An arginine projected from a helix at one edge of this site, offering a positive charge and several hydrogen-bond donors. It belonged to the target, 2-amino-4-hydroxy-6-hydroxymethyldihydropteridine pyrophosphokinase from Euryhalocaulis, an enzyme of folate synthesis. All structures and binding effects described here were computed, and none was measured in a laboratory.

Target sequence: MIIIALGGNRPFQGRPPEITLLKAIRALPEKGDVAVVARSGLWRSPAWPDPADPPYANAAARIETSLAPEALMTRLLEVEKAFGRDRAGEARWSSRTLDLDLIDYDGRTATGEHLTLPHPRAHKRAFVLAPVLDIAPEWSHPAHGRARSVLESLPGEARVGLSRLRLSPSQTHKRS

Starting binder: MTREEKLKEFAEFVFEIDAYEGYSIESQAELSVNEFLQETGLINSMSNAEIDYLEELAEEYLEELESR

Computed backbone of the complex, before any changes:
């Protein structure tokens, strides 16, 4: 399966990072060569290494595409740019508005100057693994095994402050 | 679920939306629709146009509540 992680901790165009992630997921299929087949809930995590920075919004998406891994990476960079990443010369909220990471591409292993598969740090990051488990509860990391087991084996400190964003009260929907 | 049934179910949901502290009305509508579609399992079967429509309905409802 092909898995993308999303993150951001800065507003874009006056909108909070949670909204940036929702819009980015909806932008992925706009050129017709990417389909989003599952998307996670929204998650919040503390900023690291400096907790004084704004907290992150995090999400994951499972996609289908005809793009090769390198072409998909190029597409992800284009989406980041559309959401204010690397806006030179004008950035009040520039470089942290949106991060898109390729987590896995059909279990492929690749090491190159601009592409490493699977993502080299995903197995250490609860804020990646938890959203991924929303959309792929049975996903196995090619090198580290079942993502659920990997998440459970992380130090408790790696999960502190990680939460799924929920409406309060959680049950505002009413069925007649 | 048919499109008509989805819209009817969402219309019932939108009358139960509470305000979200710290978000604009536009963002509250977007977050509420996302949560509804996630909770009902519809998120992955909706087009962007259908999501836009639901967001417009939620925003109109929230604006009406604020004006009371």
């Amino acid at each position: 399966m092909i898995i993308i992680a999303l993150g951001g901790n800065r507003p874009f165009q006056g909108r909070p990072p949670e909204i940036t992630l929702l819009k980015a997921i909806r932008a992925l299929p706009e050129k017709g060569d990417v389909a989003v087949v599952a998307r996670s809930g929204l998650w919040r995590s503390p900023a690291w290494p400096d907790p004084a920075d704004p907290p992150y919004a995090n999400a994951a998406a499972r996609i289908e595409t005809s793009l090769a891994p390198e072409a998909l990476m190029t597409r992800l960079l284009e989406v980041e740019k559309a959401f204010g990443r690397d806006r030179a010369g004008e950035a009040r909220w520039s470089s942290r508005t949106l991060d898109l990471d390729l987590i896995d591409y059909d279990g492929r292993t690749a090491t190159g100057e601009h592409l490493t598969l699977p993502h080299p740090r995903a197995h250490k990051r609860a804020f990646v693994l938890a959203p991924v488990l929303d959309i792929a509860p049975e996903w196995s990391h090619p090198a580290h095994g079942r993502a659920r087991s990997v998440l459970e084996s992380l130090p408790g400190e790696a999960r502190v402050g990680l939460s799924r964003l929920r409406l309060s009260p959680s049950q505002t929907h009413k069925r007649s | 679920m048919t499109r008509e049934e989805k819209l009817k179910e969402f219309a019932e949901f939108v009358f139960e939306i509470d305000a979200y502290e710290g978000y604009s009305i536009e963002s509250q509508a977007e977050l509420s629709v996302n949560e509804f579609l996630q909770e009902t399992g519809l998120i992955n079967s909706m087009s962007n146009a259908e999501i836009d429509y639901l967001e417009e309905l939620a925003e109109e409802y929230l604006e009406e509540l604020e004006s009371r």

The binder was a three-helix miniprotein of 68 residues. Each trial changed the baseline, the best design up to that point, and was compared with it.

## Trial 1: Helices 1 and 2

The changes were phenylalanine 13 to lysine, glutamate 16 to asparagine, isoleucine 17 to leucine and glutamate 26 to arginine. Phe13 had rested on target Thr172 and His173, Glu16 on target Lys174, and Glu26 had paired with target Arg15; Ile17 had no stable contact.

Computed binding went up, and all four were kept. Only the binder's new Arg26 touched the target, lying against the like-charged Arg15. Binder Glu35 gained a hydrogen bond to the target's Leu167 backbone, but the contacts did not clearly explain the improvement.

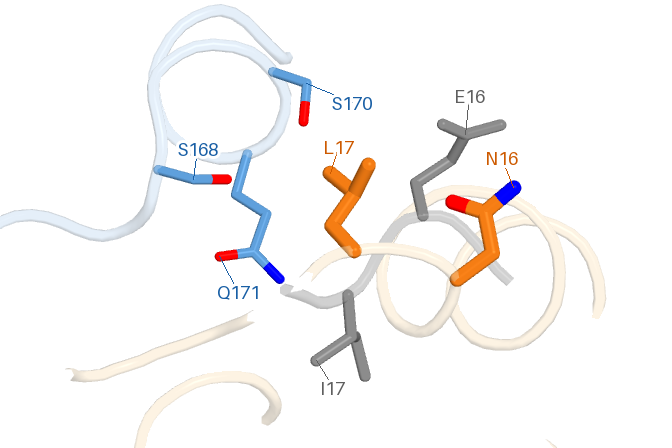
Glutamate 16 to asparagine and isoleucine 17 to leucine near target Ser168, Ser170 and Gln171, with the old binder overlaid on the new pose (old side chains gray, new orange, target blue). Dashes in these pictures mark polar contacts in a single prediction; the text goes by what most predictions agree on, which may be fewer bonds.

## Trial 2: Two glutamates

Glutamate 9 to glutamine and glutamate 39 to leucine replaced residues without steady target contacts.

Computed binding went down sharply. The variant could not be placed reliably, and the cause was unclear.

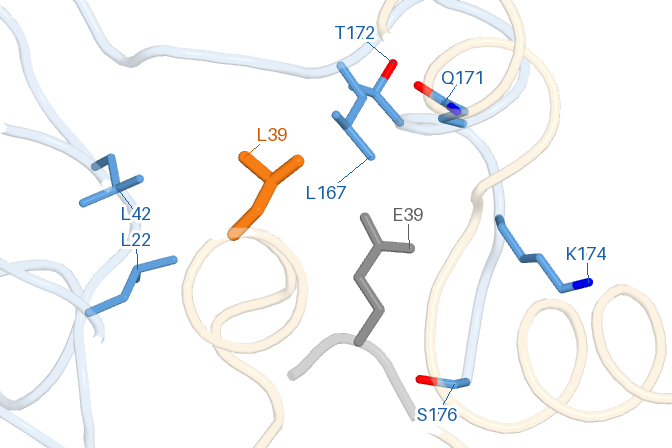
Glutamate 39 to leucine, overlaid on the earlier pose near target Leu22, Leu42 and Leu167.

## Trial 3: Positions 13 and 27

Lysine 13 to glutamate accompanied serine 27 to glycine. Lys13 had been free of the target, while Ser27 hydrogen-bonded to target Arg15 and touched Ile19.

Computed binding went down. Glu13 found no partner, and Gly27 only grazed Ile19. Losing the hydroxyl, or loosening the helix with glycine, may have contributed.

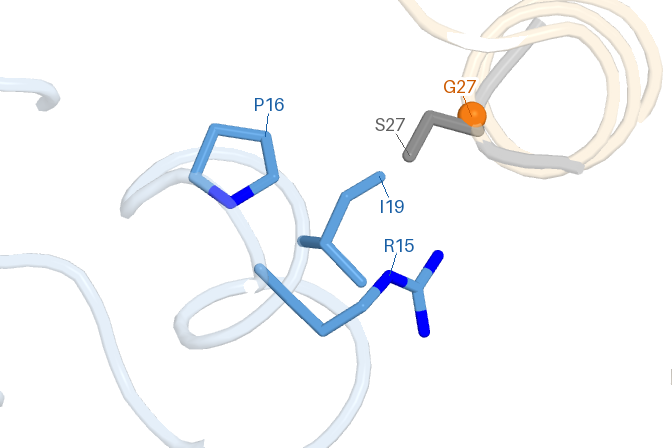
Serine 27 to glycine beside target Arg15, Pro16 and Ile19.

## Trial 4: Positions 13 and 52

This trial combined lysine 13 to leucine with aspartate 52 to tyrosine. Of the old residues, only Asp52 had a partner, forming a salt bridge with target Arg26.

The pair sent computed binding down. In a shifted pose, Leu13 brushed target His173, Tyr52 made no lasting contact, and binder Asn48 lost hydrogen bonds to target Arg26. The weakened hold on that arginine was a likely cause.

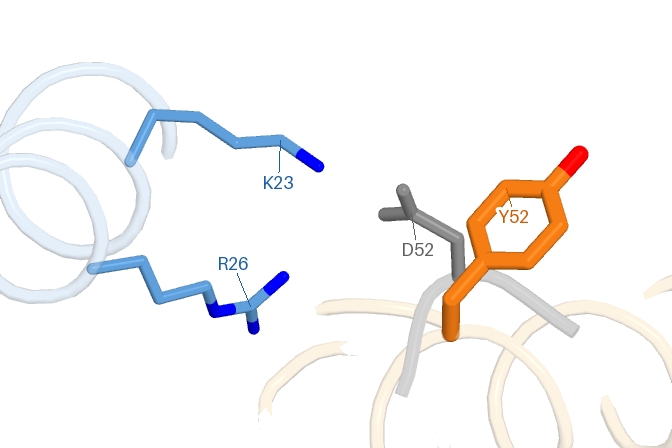
Aspartate 52 to tyrosine near target Lys23 and Arg26.

## Trial 5: Positions 14, 26, 34 and 40

The changes were valine 14 to aspartate, arginine 26 to lysine, asparagine 34 to leucine and threonine 40 to glutamate. Binder Arg26 had touched target Arg15, and Asn34 target Leu22; the others had no steady partners.

Computed binding went far down, leaving no dependable pose. A charge replacing hydrophobic Val14 might have disturbed the fold, but no change could be singled out.

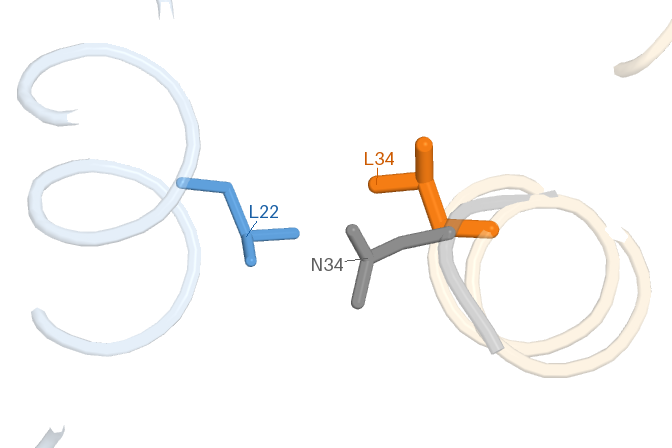
Asparagine 34 to leucine, overlaid on the earlier pose beside target Leu22.

## Trial 6: Positions 30 and 43

Glutamate 30 to aspartate came with isoleucine 43 to glutamine. Glu30 had bridged target Arg15 and Lys23 while covering Ile19, and Ile43 had leaned on target Arg39.

Down went computed binding, by a wide margin, and the pose became uncertain. Aspartate may have been too short to reach both charges, or glutamine too polar for the arginine's hydrocarbon stem.

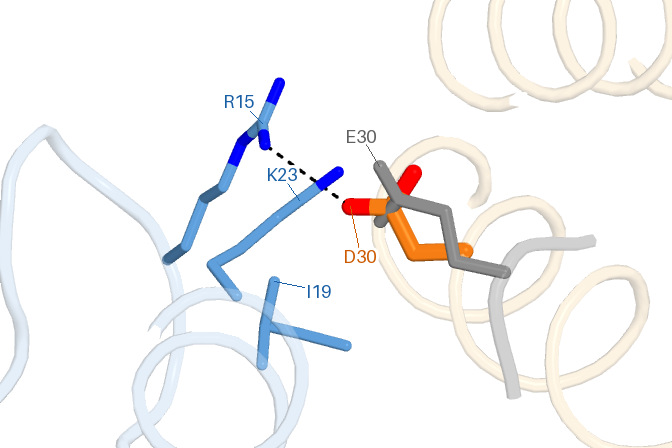
Glutamate 30 to aspartate among target Arg15, Ile19 and Lys23.

## Trial 7: Positions 3 and 35

Arginine 3 to leucine was paired with glutamate 35 to glutamine. Arg3 had no target partner; Glu35 had touched target Leu167 and hydrogen-bonded to its backbone.

Computed binding went up, making this the baseline. Neither new residue held a steady contact, although binder Asp18 now met target Arg175. Removing a charge beside a leucine may have helped, but the contacts left this unresolved.

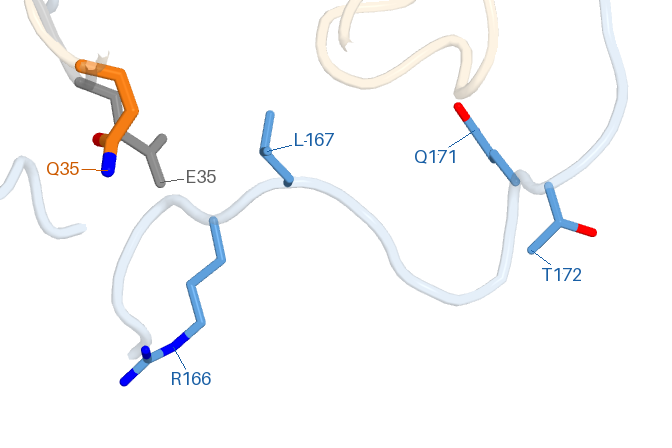
Glutamate 35 to glutamine near target Arg166 and Leu167.

## Trial 8: Positions 48 and 52

Asparagine 48 to glutamate and aspartate 52 to glutamate altered two partners of target Arg26. Asn48 had hydrogen-bonded to its side chain and backbone, and Asp52 had paired with its charge.

The result was a step down in computed binding. Glu48 formed a salt bridge with the arginine, but Glu52 lost contact. The shorter side chains apparently fitted it better.

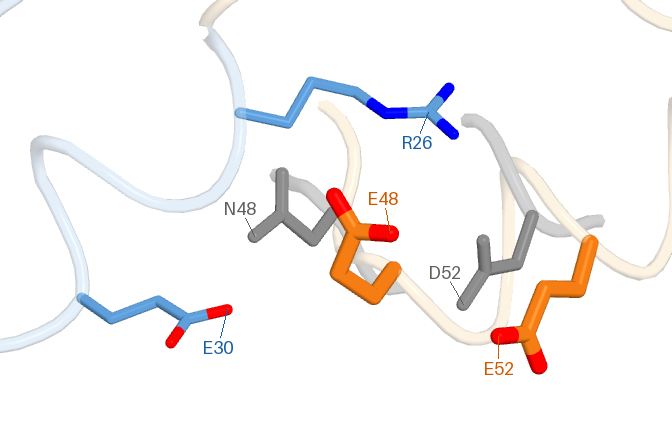
Asparagine 48 to glutamate and aspartate 52 to glutamate near the target's Arg26 and Glu30.

## Trial 9: Position 34

The sole change was asparagine 34 to aspartate, at a residue resting on target Leu22.

Computed binding went down. Asp34 kept that contact and added a salt bridge to target Arg39. Shielding a charge from water beside the leucine may have cost more than the bridge returned.

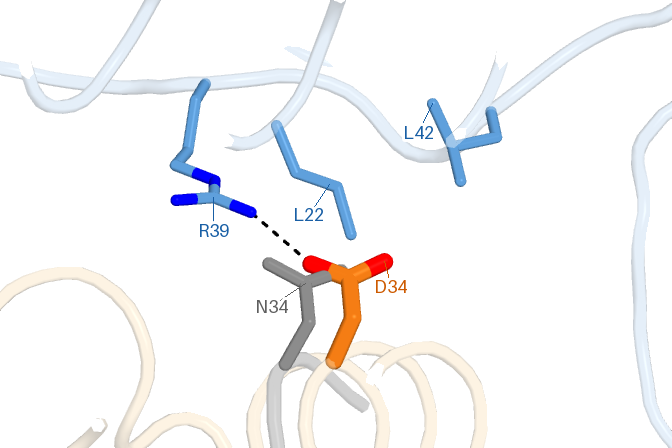
Aspartate replacing asparagine 34 beside target Leu22, Arg39 and Leu42.

## Trial 10: Position 21

Glutamate 21 to alanine trimmed a loop residue that had only grazed target Arg175.

This took computed binding up, and the change was kept. Ala21 had no stable contact, but the pose shifted: binder Tyr20 settled onto target Pro16 and took over from binder Tyr23 in hydrogen-bonding to target Glu18. The benefit was probably indirect, through reseating of the loop.

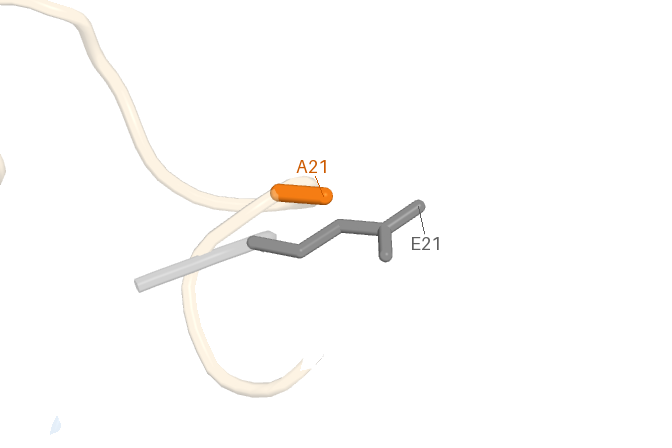
Glutamate 21 to alanine, with the old binder overlaid on the new pose and no target residue close enough to draw.

## Trial 11: Positions 27 and 35

Serine 27 to tyrosine joined glutamine 35 to alanine. Ser27 now lightly touched target Arg15, Pro16 and Ile19, while Gln35 lay against target Leu165 and Leu167, hydrogen-bonding to the Leu165 backbone.

Computed binding went steeply down, and no reliable pose emerged. The ring may have crowded its neighbors, and alanine could not supply glutamine's hydrogen bond.

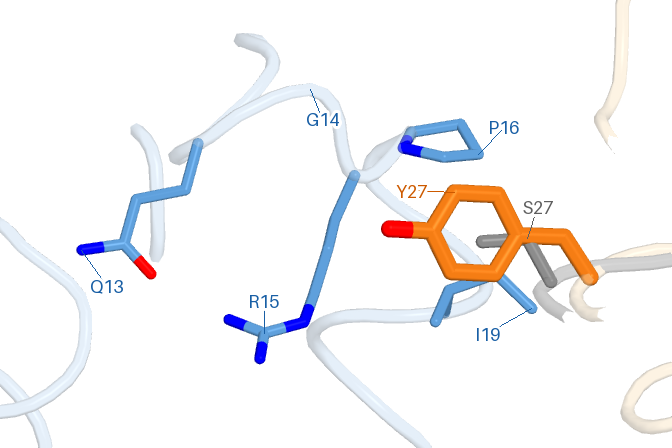
Serine 27 to tyrosine near target Arg15, Pro16 and Ile19.

## Trial 12: Positions 43 and 55

The changes were isoleucine 43 to leucine and glutamate 55 to glutamine. Ile43 had rested on target Arg39, and Glu55 had skimmed target Arg26.

Computed binding moved down. Leu43 touched target Arg39 and Ser40, Gln55 lost contact, and binder Gln38 lost hydrogen bonds. Either the altered branching or the missing charge could have mattered.

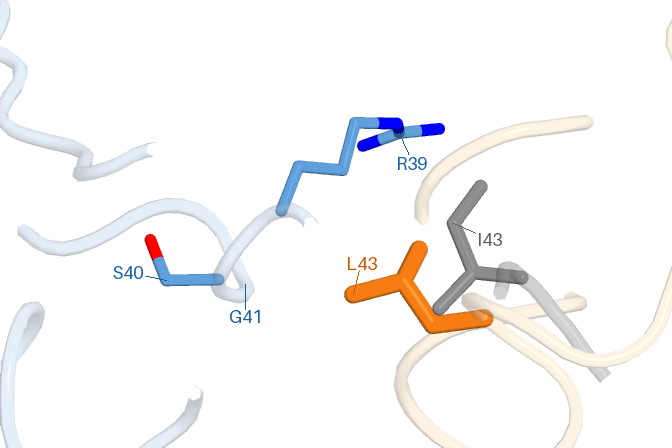
Isoleucine 43 to leucine beside target Arg39, Ser40 and Gly41.

## Trial 13: Positions 20 and 34

Tyrosine 20 to glutamate was combined with asparagine 34 to aspartate. Tyr20 had covered target Pro16 and Glu18, hydrogen-bonding to the latter, and Asn34 had touched target Leu22.

Computed binding went down heavily. Asp34 behaved as in trial 9, while Glu20 made no steady contact. The larger drop suggested an added cost from exchanging the ring for an acid near target Glu18.

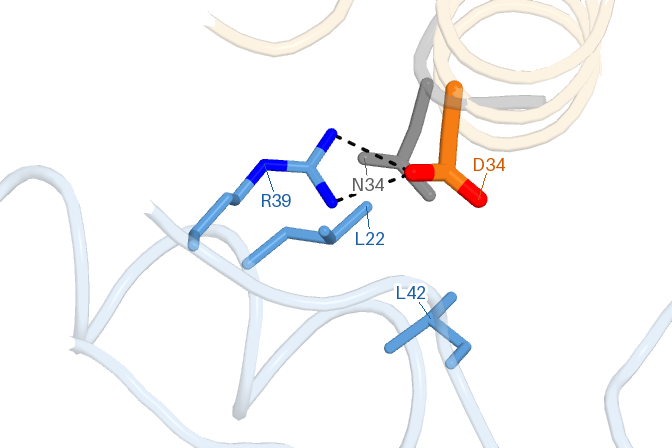
Asparagine 34 to aspartate among target Leu22, Arg39 and Leu42.

## Trial 14: Positions 18 and 27

Aspartate 18 to lysine accompanied serine 27 to aspartate. Asp18 no longer had a partner, and Ser27 sat loosely against target Arg15, Pro16 and Ile19.

Computed binding stayed about level, so the baseline stood. Lys18 remained free, and Asp27 paired with target Arg15. Binder Tyr20 lost its Pro16 contact and Glu18 hydrogen bond, perhaps offsetting any gain.

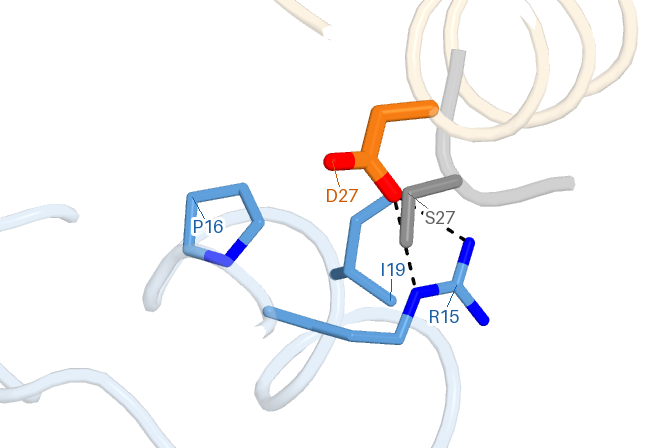
Serine 27 to aspartate beside target Arg15, Pro16 and Ile19.

## Trial 15: Position 50

Glutamate 50 to glutamine neutralized a helix 3 residue without a target partner.

Computed binding was essentially unchanged, and the change was not kept. Gln50 also stayed clear of the target, which probably made its charge unimportant.

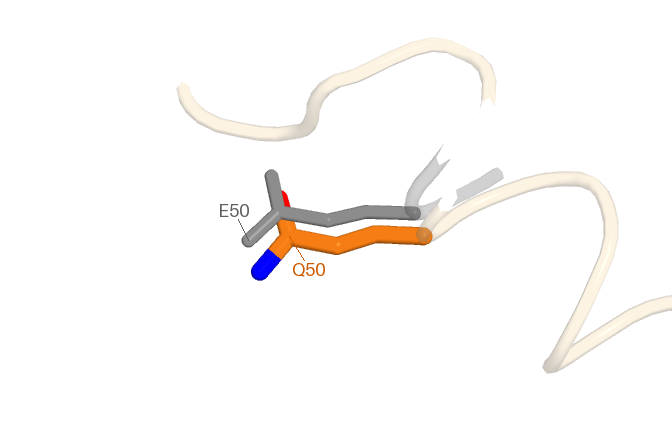
Glutamate 50 to glutamine, with no target residue close enough to draw.

## Trial 16: Positions 18 and 38

Aspartate 18 to lysine returned, with glutamine 38 to alanine. Asp18 had been unengaged; Gln38 had touched target Gly41 and hydrogen-bonded to Arg164 and the Ser40 backbone.

Computed binding went up, and both changes entered the baseline. Lys18 had no partner, and Ala38 merely brushed Gly41. Alanine may have steadied the helix or eased the fit, though neither change was tested alone.

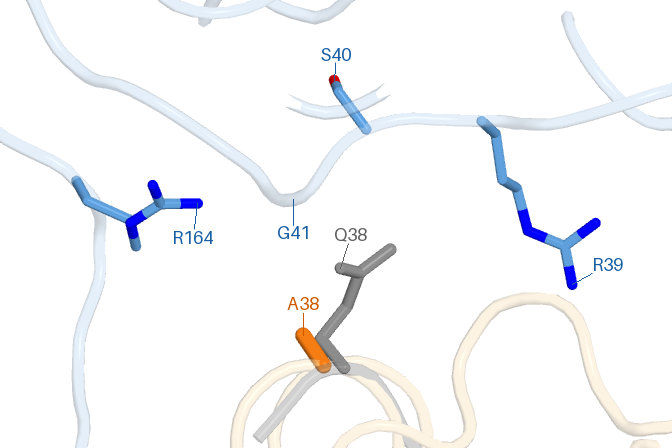
Glutamine 38 to alanine near target Ser40, Gly41 and Arg164.

## Trial 17: Positions 43 and 48

Isoleucine 43 to glutamine came with asparagine 48 to arginine. The old residues had rested on target Arg39 and Arg26, respectively.

There was a large move down in computed binding. Gln43 scarcely reached Arg39, Arg48 faced the like-charged target Arg26, and binder Asp52 lost its salt bridge. Binder Asn44 also released the target's Arg39 backbone. Repulsion and poorer packing plausibly both contributed.

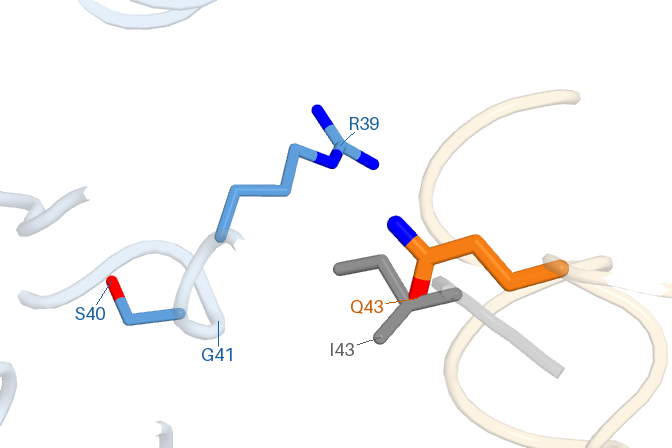
Isoleucine 43 to glutamine near target Arg39, Ser40 and Gly41.

## Trial 18: Positions 34 and 35

The changes were asparagine 34 to phenylalanine and glutamine 35 to glutamate. Asn34 had touched target Leu22, and Gln35 had lain on target Leu165 and Leu167, bonding to the former's backbone.

Computed binding went far down. Phe34 spread across target Leu22, Gly41 and Leu42, Glu35 kept only Leu167, and the pose shifted. The ring may have displaced the binder, while glutamate could not donate a hydrogen bond.

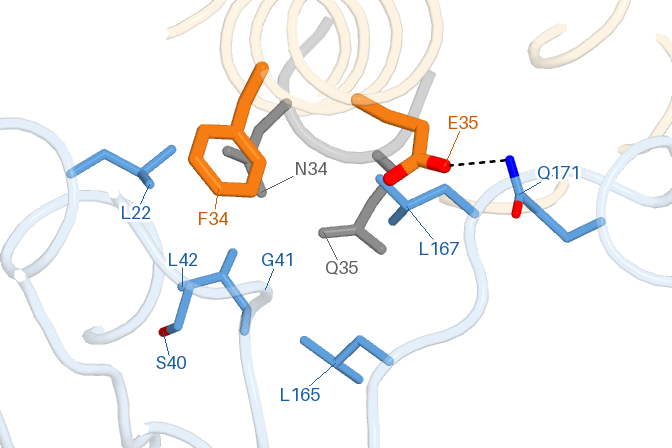
Asparagine 34 to phenylalanine and glutamine 35 to glutamate near target Leu22, Leu42, Leu165 and Leu167.

## The resulting design

The best design came from trial 16 and included the changes from trials 1, 7 and 10. Its computed binding was far above the start's, with a confidently predicted interface.

Final sequence: MTLEEKLKEFAEKVFNLKAYAGYSIRSQAELSVNQFLAETGLINSMSNAEIDYLEELAEEYLEELESR

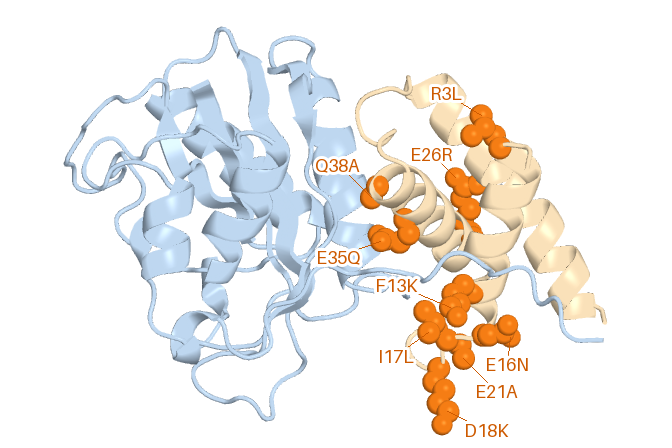
The final complex, with the target pale blue, the binder pale orange and changed side chains as orange spheres.

## What the target wanted

The predictions favored short polar partners for target Arg26, namely binder Asn48 and Asp52, and a long acid, binder Glu30, spanning target Ile19 and Lys23. Binder Tyr20 supplied a ring for target Pro16 and a hydroxyl for Glu18 and Arg44, with binder Tyr23 covering the adjoining loop.

In the middle, they favored compact, neutral Asn34 against target Leu22 and hydrophobic Ile43 against target Arg39, whose backbone bonded to binder Asn44. Binder Gln35 and Glu39 hydrogen-bonded to the backbone at target Leu165 and Leu167, and binder Phe10 and Lys13 covered Leu167. Alanine suited binder positions 21 and 38.

The predictions disfavored aspartate at binder position 34. With less certainty, because the changes came in groups, they also disfavored bulk at 27 or 34, a shorter acid at 30, an acid at 20, glutamine at 43 and a positive charge at 48. A new salt bridge was no guarantee of better computed binding.